# Mutating an antibody against a bacterial anti-sigma factor antagonist

The target is a bacterial anti-sigma factor antagonist, possibly a single domain of the full protein.

Target sequence: MFQEFSVVDNEVQVTLTGSIYVEEATAIRAKLIEYIDQGFRRFVITMQNVDYIDSSGLGVLVAVQKRAVQNGGGVAIKGIQGIVKELFELTRLNKVFEIL

The starting binder is an antibody Fv with these heavy and light chains: VH: QVQLVQSGAEVKKPGSSVKVSCKASGGIFYILVVSWVRQAPGQGLEWMGWIDPYSGRTNYAQKFQGRVIITADESSNTAYMELNSLKSEDTAVYYCAKAKIILDEEELELIWIPGGIWGQGTMVTVSS VL: DIVLTQTPLSLPVSLGDQASISCRSSQSLEDSDGNTYLHWYLQKPGQSPKLLIYKASNRFSGVPDRFSGSGSGTDFTLKISRVEAEDLGVYFCSQQDEYTPATFGAGTKLELK

Predicted starting complex, target first:
């Protein structure tokens, strides 16, 4: 599991690679909450190279979206494909996030 | 509308093993854990363990540690529970159950519902 | 480990009665985010369990509104406002989070007087 974080124009850019299970989800949550606590509210999460995400990972994305929206921003998801895209559609998360 | 269909009843001798199958249809098998629960005649429900079918990760109840093996075959959408060194107190109906996930769009909350879908049960009788 | 204690173990009723079943946990079932992972199931004779209430108070799809769940922390209650014949069977409370070991209460048999 690989994760990169950067900030461009007050937007947190996140790139995730590999599979996301509870350990990865916990680490991602901790990092994203740090950005939220610093006042960031706009996030773009690139998932093109994410092979799988479990319910823990989906829960983290929803929790961050909730916090970001509460602060007047939001989370966009970029590059979902394969099983991850099917998971978003089955859970209706493709209606929750801006999909790029 | 995922459905879980289990293999048929079995009669076993003490000291032998049983392997019960649980086939999922009508939905995505590999994205949510499959749990195994048993019920001895006239008794309550007893959780045995779960498997994440995609990763193969398992978690077993301590009572069954060392005797139970839970596996999954993604190509056939089937989970298996094998119980070894059978004793008469292992006589029970064995169930598989699958979690369900629901999005509450108004509260923006992902709701995990364990045991939302159950198989029909498999009677395993252990007698000499 | 978490122990769930149900009372009563047997609950004789007449059709149309209100019924109340208690489940007590040996430790709090609330997580740090305020979620409560206690669930209620009904098992009729010869059938697999069916989910009734999830996360203490939420009715599962298709469950009649005469069923209600309440409680928090360690004390939980399932109520049936007017018992019908199809409600007879054994009720189980259960605790389970996504990847944690699950436990079940011993069950409460709802039966006719």
């Amino acid at each position: 599991m690989f994760q990169e974080f950067s900030v461009v124009d007050n937007e947190v850019q996140v790139t995730l690679t590999g599979s996301i299970y509870v350990e990865e989800a916990t680490a991602i949550r901790a990092k994203l909450i740090e950005y939220i606590d610093q006042g960031f509210r706009r996030f773009v999460i690139t998932m093109q190279n994410v092979d799988y995400i479990d319910s823990s990972g989906l829960g983290v994305l929803v929790a961050v979206q909730k916090r970001a929206v509460q602060n007047g921003g939001g989370v966009a998801i970029k590059g979902i494909q394969g099983i991850v895209k099917e998971l978003f559609e089955l859970t209706r998360l493709n209606k929750v996030f801006e999909i790029l | 509308q995922v459905q879980l269909v289990q293999s048929g009843a079995e009669v076993k001798k003490p000291g032998s093993s049983v392997k019960v199958s649980c086939k999922a249809s009508g939905g995505i098998f590999y994205i949510l854990v499959v749990s195994w629960v048993r019920q001895a005649p006239g008794q309550g429900l007893e959780w045995m363990g779960w498997i994440d079918p995609y990763s193969g990760r398992t978690n077993y109840a301590q009572k069954f540690q060392g005797r139970v093996i839970i596996t999954a075959d993604e190509s056939s959408n089937t989970a298996y529970m094998e119980l070894n060194s059978l004793k008469s107190e292992d006589t029970a109906v064995y169930y598989c159950a699958k979690a369900k996930i629901i999005l509450d769009e108004e509260e923006l909350e992902l709701i995990w519902i364990p045991g939302g879908i159950w198989g029909q049960g498999t009677m395993v009788t252990v007698s000499s | 480990d978490i122990v769930l204690t149900q009372t009563p173990l047997s609950l004789p009723v007449s059709l149309g009665d209100q019924a109340s079943i208690s489940c007590r946990s040996s430790q709090s079932l609330e997580d740090s985010d305020g979620n409560t992972y206690l669930h209620w199931y009904l098992q009729k004779p010869g059938q697999s369990p069916k989910l009734l209430i999830y996360k203490a108070s939420n009715r599962f799809s298709g469950v009649p509104d005469r069923f209600s769940g309440s409680g928090s922390g360690t004390d939980f209650t399932l109520k049936i406002s007017r018992v019908e014949a199809e409600d007879l069977g054994v009720y189980f409370c259960s605790q389970q989070d996504e990847y944690t070991p699950a436990t079940f209460g011993a069950g409460t048999k709802l039966e006719l007087k």

Numbering runs sequentially along each chain, without an antibody numbering scheme. The target site is mostly helical, with nonpolar residues such as Leu58, Ile83, Leu87 and Val96 alongside charged Lys66 and Glu86. Target loops add Tyr21, Tyr52, Asp54 and Arg92. All structures and outcomes here are computed predictions, so experiments might show something different.

## Contacts around target Tyr52, Ile83 and Arg92

Problem: Trial 1 combines heavy Y54I and E109F. In CDR-H2, Tyr54 rests against target Tyr52 and Ile83, while Glu109 in CDR-H3 only grazes target Val62. What do two nonpolar replacements do?

Solution: They are predicted to be very damaging, so the starting design remains the parent sequence. The variant cannot be placed reliably on the target. Losing the aromatic ring may cost packing, but either mutation could be responsible.

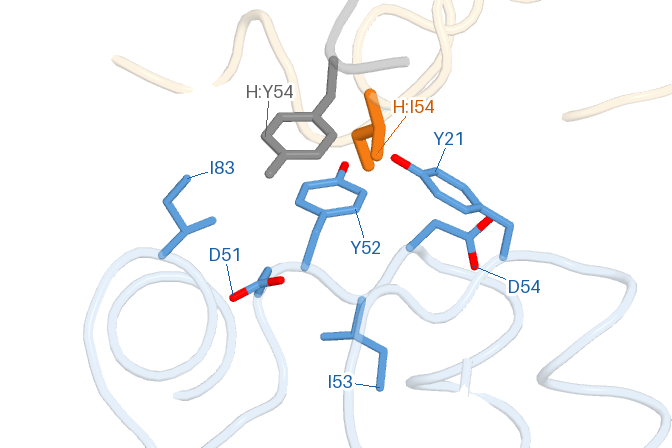
Heavy Y54I, overlaid on the parent pose near target Tyr52 and Ile83, with the old side chain gray, the new one orange and target residues blue. In every panel, a dashed line is a polar contact in that particular model; some don't hold up in repeat predictions, and the text doesn't count them.

Problem: Trial 2 makes heavy Y30R and I31L in CDR-H1. Tyr30 touches target Ile83, hydrogen-bonds to target Glu86 and has a backbone hydrogen bond with target Tyr52. Heavy Ile31 meets target Leu87. How does the pair fare?

Solution: It is predicted to be tolerated, without gain, and is not kept. Heavy Arg30 retains the Ile83 contact without the hydrogen bonds, and heavy Leu31 still meets Leu87. A new hydrogen bond from heavy Tyr54 to the backbone of target Asp51 may offset the losses.

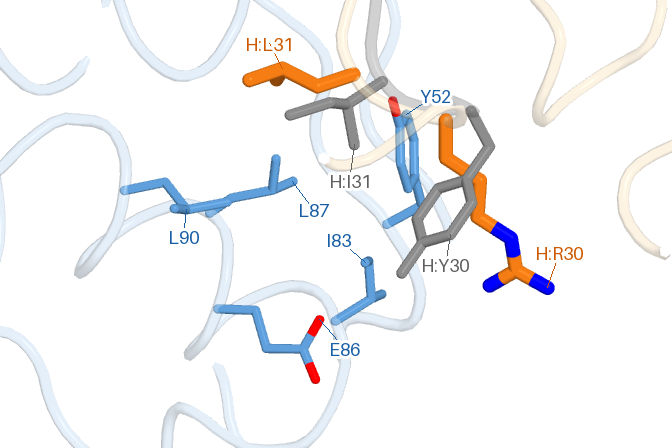
Heavy Y30R and I31L with target Tyr52, Ile83, Glu86 and Leu87.

Problem: In CDR-H3, heavy Leu103 nestles among target Arg92, Leu93 and Val96. In CDR-L3, light Tyr99 hydrogen-bonds to target Asp54. What follows from heavy L103M with light Y99A in trial 3?

Solution: The variant ranks far lower and is dropped. Its placement is too uncertain to give contacts. Methionine is more flexible than leucine, and alanine's side chain cannot hydrogen-bond, so both are plausible costs.

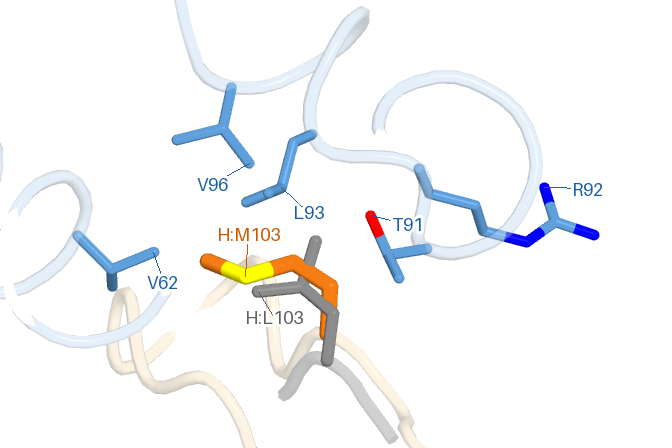
Heavy L103M with target Arg92, Leu93 and Val96.

Problem: Trial 4 pairs heavy I31S and L103F, changing the isoleucine on target Leu87 and the leucine beside target Leu93 and Val96. What happens when one shrinks and the other grows?

Solution: This is expected to hurt, and the parent sequence stays. No dependable bound structure emerges. Serine may give up nonpolar contact, or phenylalanine may crowd its neighbors.

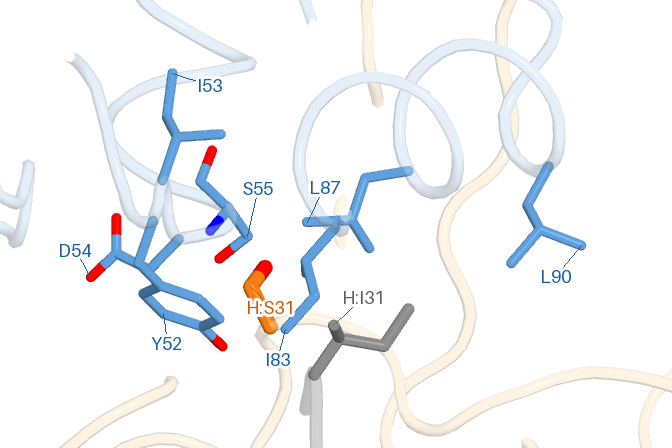
Heavy I31S with target Asp54, Ile83, Leu87 and Leu90.

Problem: Trial 5 joins heavy I31L to heavy R57I. Ile31 contacts target Leu87, and Arg57 in CDR-H2 just brushes target Tyr21. Where does this variant rank?

Solution: It ranks about level with the parent sequence and is set aside. Heavy Leu31 reaches target Asp54 as well as Leu87, heavy Ile57 has no lasting contact, and heavy Glu109 gains a salt bridge to target Lys66. The mutations may each matter little, or their effects may cancel.

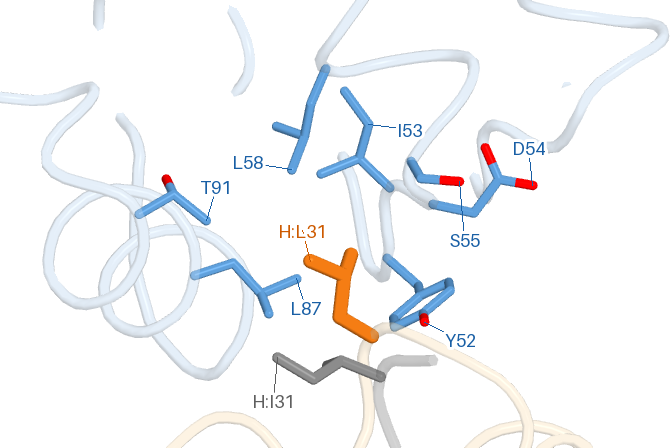
Heavy I31L with target Asp54, Leu58 and Leu87.

Problem: Trial 6 makes heavy E105R and L110N in CDR-H3. Glu105 forms a salt bridge with target Arg92, and Leu110 lies against target Leu58. How does the interface respond?

Solution: The pair is predicted to diminish binding sharply and is discarded. With no trustworthy pose, the reasons are inferred from chemistry: arginine would face another positive charge, and asparagine would bring a polar amide to a nonpolar surface.

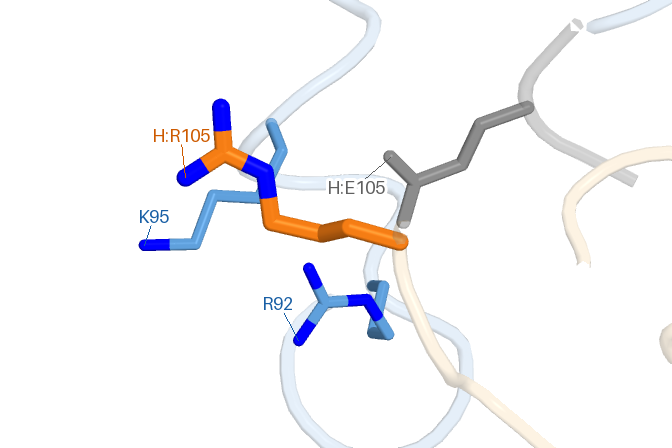
Heavy E105R, overlaid on the parent pose, with target Arg92 and Lys95.

## CDR-H1 and CDR-H2

Problem: Trial 7 introduces heavy Y30K and D52N. Tyr30 engages target Tyr52, Ile83 and Glu86, while Asp52 in CDR-H2 only skims target Tyr21 and Tyr52. What does a shift toward positive charge do?

Solution: It is predicted to be advantageous, and both mutations enter the parent sequence. Heavy Lys30 keeps the Ile83 contact but shows neither of tyrosine's hydrogen bonds in this model, and heavy Asn52 remains peripheral. These contacts do not explain the gain. A better charge match to acidic target residues such as Glu86 is possible, although arginine at heavy position 30 brings no net gain in trial 2.

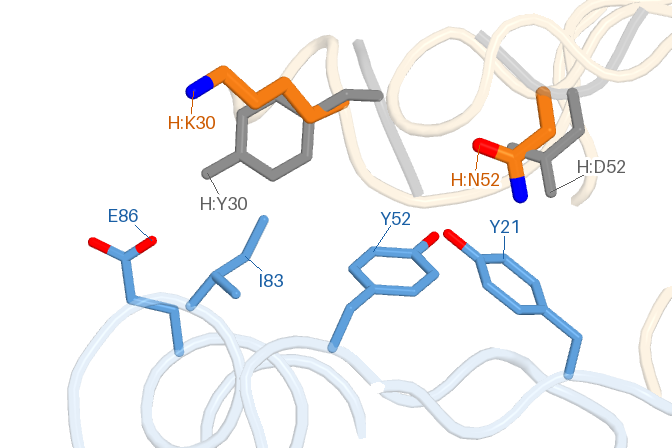
Heavy Y30K and D52N with target Tyr21, Tyr52, Ile83 and Glu86.

Problem: In the new parent sequence, heavy Ile31 touches target Ile83, Leu87 and Leu90. What does heavy I31L do alone in trial 8?

Solution: The variant is predicted to bind more tightly and becomes the parent sequence. Leu31 now contacts target Asp54, Ser55, Leu58 and Leu87. Heavy Leu108 also gains target Val69, while heavy Ile101 loses target Thr91. Leucine branches farther from the backbone than isoleucine, which may help it span the surface between target Leu58 and Leu87. In trials 2 and 5, the accompanying mutations or the different parent may mask this benefit.

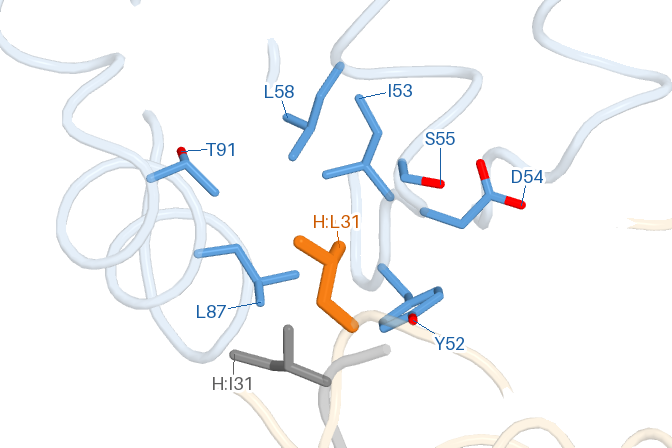
Heavy I31L with target Asp54, Ser55, Leu58 and Leu87.

## The light-chain loops and the heavy-chain contacts with the helices

Problem: Trial 9 makes light S32L in CDR-L1 and light T100G in CDR-L3. Neither Ser32 nor Thr100 touches the target consistently. What comes of replacing them?

Solution: The pair is expected to help, and both mutations are carried forward. Neither new residue makes a persistent contact, so the contacts offer no explanation. An indirect effect on loop shape is conceivable.

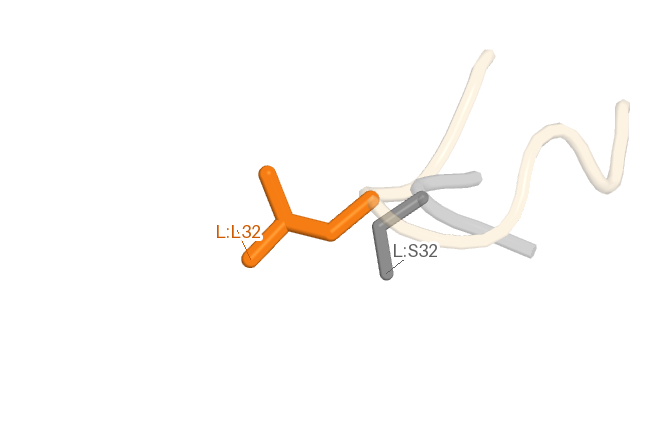
Light S32L, with no target residue close enough to draw.

Problem: Heavy Leu108 in CDR-H3 leans on target Lys66 and Val69. How does the shorter side chain of L108V fare in trial 10?

Solution: It is predicted to bind far more weakly and is not kept. Val108 touches target Gln65 and Lys66 but misses Val69, and heavy Leu110 loses contact with target Gly59. Leucine's reach probably helps seat this stretch of the loop along the helix.

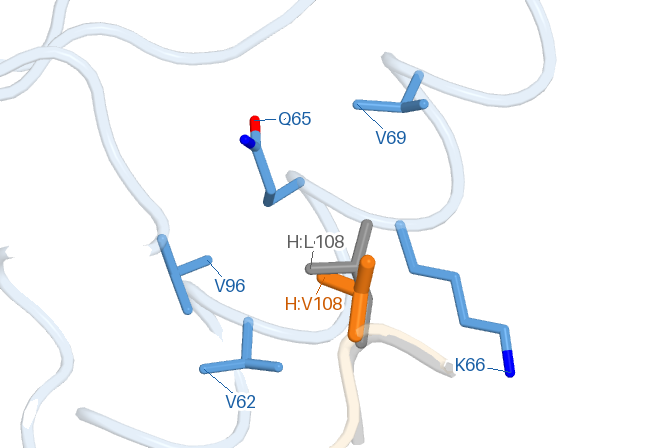
Heavy L108V with target Gln65, Lys66 and Val69.

Problem: Trial 11 combines heavy W112L with light D33E. Trp112 in CDR-H3 has no stable target contact, and Asp33 in CDR-L1 forms a salt bridge with target Arg29. Does the ranking move?

Solution: Hardly: the pair is predicted to be tolerated, and the parent sequence is retained. Light Glu33 preserves the salt bridge, and heavy Leu112 touches target Ser55. Either acidic side chain seems able to reach the flexible arginine.

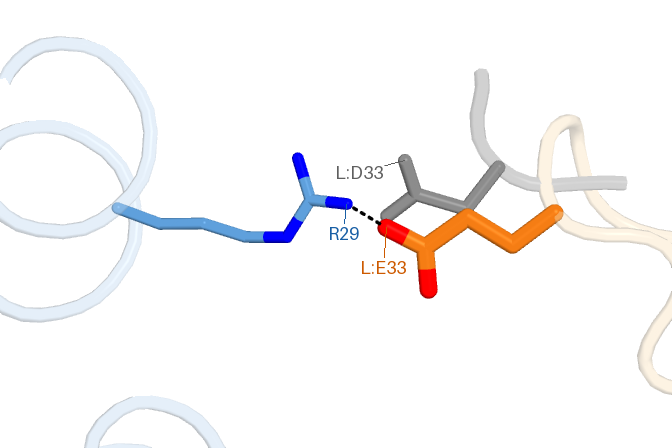
Light D33E with target Arg29.

Problem: Heavy Ile28 in CDR-H1 sits against target Leu90, whereas light Asn58 in CDR-L2 makes no regular contact. What do heavy I28T and light N58S do in trial 12?

Solution: They rank much lower and are dropped. Heavy Thr28 still meets Leu90, and light Ser58 remains unengaged. Heavy Leu31, however, trades target Asp54, Ser55 and Leu58 for Leu90, while heavy Ile101 regains target Thr91. The smaller, more polar threonine may let CDR-H1 slip, though the light mutation could contribute.

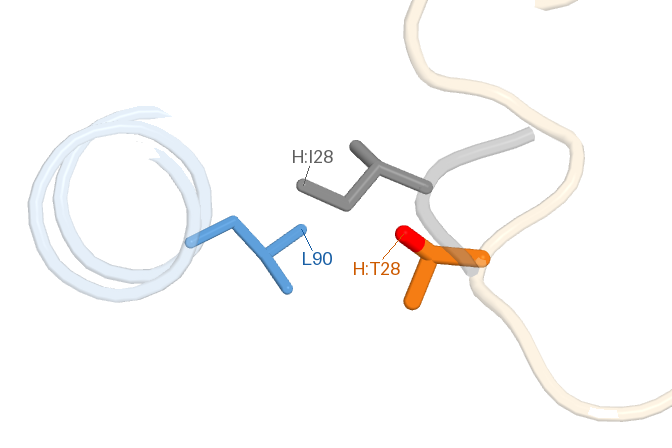
Heavy I28T near target Leu90, with the parent binder overlaid on the new pose.

Problem: Trial 13 makes heavy E107W and L108Q in CDR-H3. Glu107 has a backbone hydrogen bond with target Lys66, and Leu108 contacts target Lys66 and Val69. What is the effect?

Solution: The pair is expected to hurt badly and is rejected. No clear binding pose is found. Glutamine may suit the nonpolar contact poorly, while tryptophan adds bulk and removes a negative charge near the lysine.

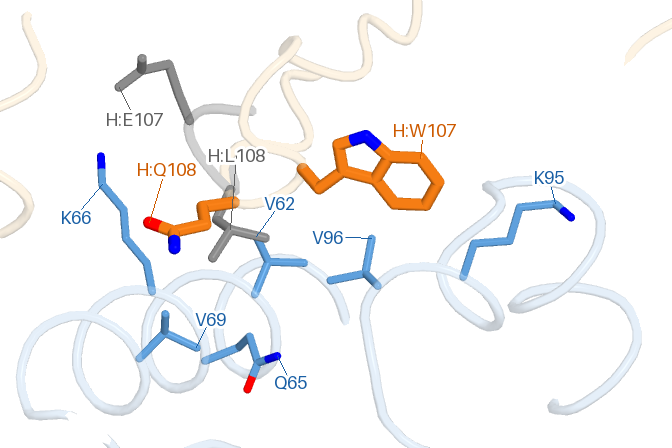
Heavy E107W and L108Q with target Lys66, Val69 and Lys95.

Problem: Trial 14 brings heavy L103I and L108W, replacing the leucine on target Arg92, Leu93 and Val96 and the one on target Lys66 and Val69. How do other hydrophobic shapes compare?

Solution: Together they are predicted to be highly damaging, leaving the parent sequence in place. The new contacts cannot be read with confidence. Shape probably matters as well as hydrophobicity, but this trial cannot separate the two positions.

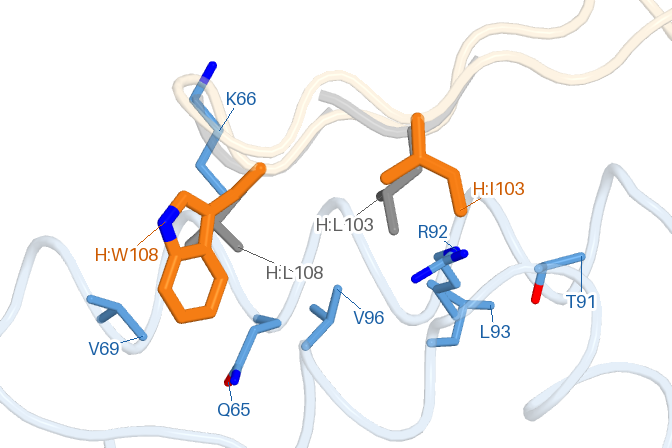
Heavy L103I and L108W with target Lys66, Val69, Arg92, Leu93 and Val96.

## The target loop at Tyr52 and Asp54

Problem: Light Tyr99 in CDR-L3 now contacts target Val22, Asp54 and Ser56 and hydrogen-bonds to target Ser55. What does light Y99K do in trial 15?

Solution: It ranks about the same and is not adopted. Lys99 keeps only the Val22 contact. New hydrogen bonds, from heavy Ser55 to target Tyr21 and from light Glu98 to target Ser56, may compensate. The ring appears dispensable, which casts some suspicion on heavy L103M in trial 3, although alanine need not behave like lysine.

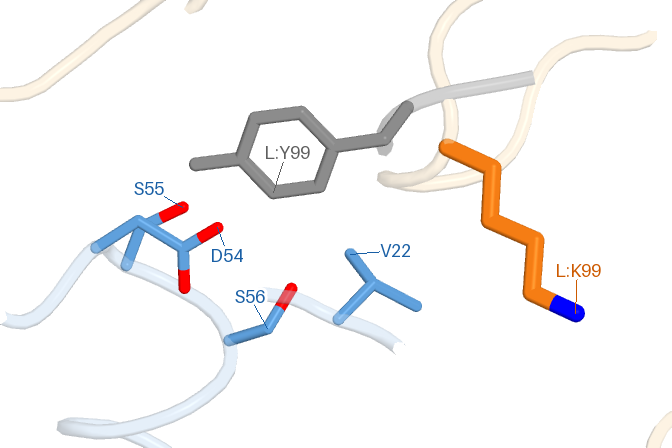
Light Y99K with target Val22, Asp54, Ser55 and Ser56.

Problem: Heavy Tyr54 in CDR-H2 lies against target Tyr52 and Ile83. What happens with heavy Y54T alone in trial 16?

Solution: It is predicted to diminish binding greatly and is not kept. Thr54 touches Tyr52 but not Ile83, and heavy Lys30 loses that target residue too. A large ring seems necessary to cover both, which would also fit the result with isoleucine in trial 1.

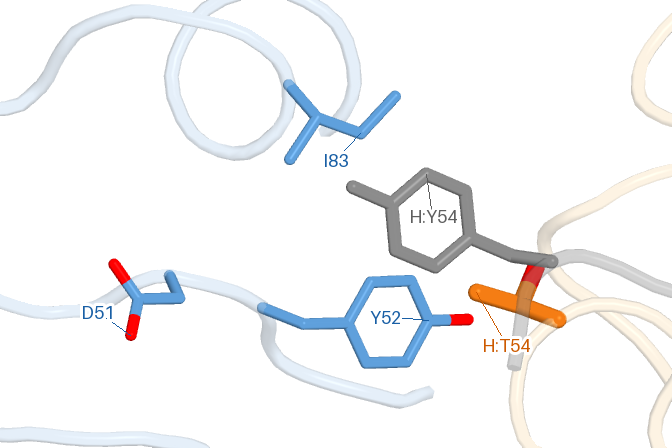
Heavy Y54T with target Asp51, Tyr52 and Ile83.

## The whole interface

The best design comes from trial 9 and carries heavy Y30K, I31L and D52N with light S32L and T100G. It ranks far higher than the start, and its interface is predicted with moderate confidence.

Final sequence: VH: QVQLVQSGAEVKKPGSSVKVSCKASGGIFKLLVVSWVRQAPGQGLEWMGWINPYSGRTNYAQKFQGRVIITADESSNTAYMELNSLKSEDTAVYYCAKAKIILDEEELELIWIPGGIWGQGTMVTVSS VL: DIVLTQTPLSLPVSLGDQASISCRSSQSLEDLDGNTYLHWYLQKPGQSPKLLIYKASNRFSGVPDRFSGSGSGTDFTLKISRVEAEDLGVYFCSQQDEYGPATFGAGTKLELK

In the model of this design, heavy Lys30 forms a salt bridge with target Glu86 and a backbone hydrogen bond with target Tyr52, to which heavy Asn52 also hydrogen-bonds. These contacts suggest a reason for the gain in trial 7, though they are not seen there.

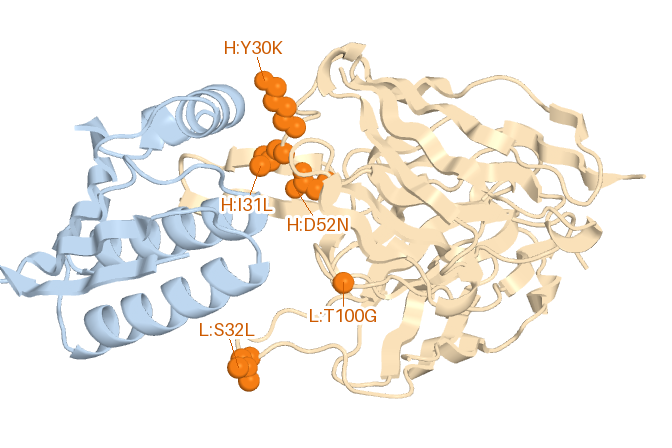
The final complex, with the target pale blue, the binder pale orange and side chains that differ from the start as orange spheres.

The predictions favor closely fitted hydrophobic side chains on the heavy chain. Single mutations give the clearest support: Leu31 between target Leu58 and Leu87, Tyr54 across target Tyr52 and Ile83, and Leu108 against target Lys66 and Val69. Paired mutations suggest, less firmly, keeping heavy Ile28 on target Leu90, heavy Leu103 by target Leu93 and Val96, and heavy Leu110 on target Leu58.

Around these, the models favor complementary charges: heavy Lys30 for target Glu86, heavy Glu105 for target Arg92, heavy Glu109 for target Lys66, and either acid at light position 33 for target Arg29. Light position 99 and heavy position 112 appear more permissive. The predictions argue against shortening heavy Tyr54 or Leu108 and, more tentatively, against reversing the charge of heavy Glu105 or placing polar or bulky aromatic residues where the CDR-H3 leucines meet the target.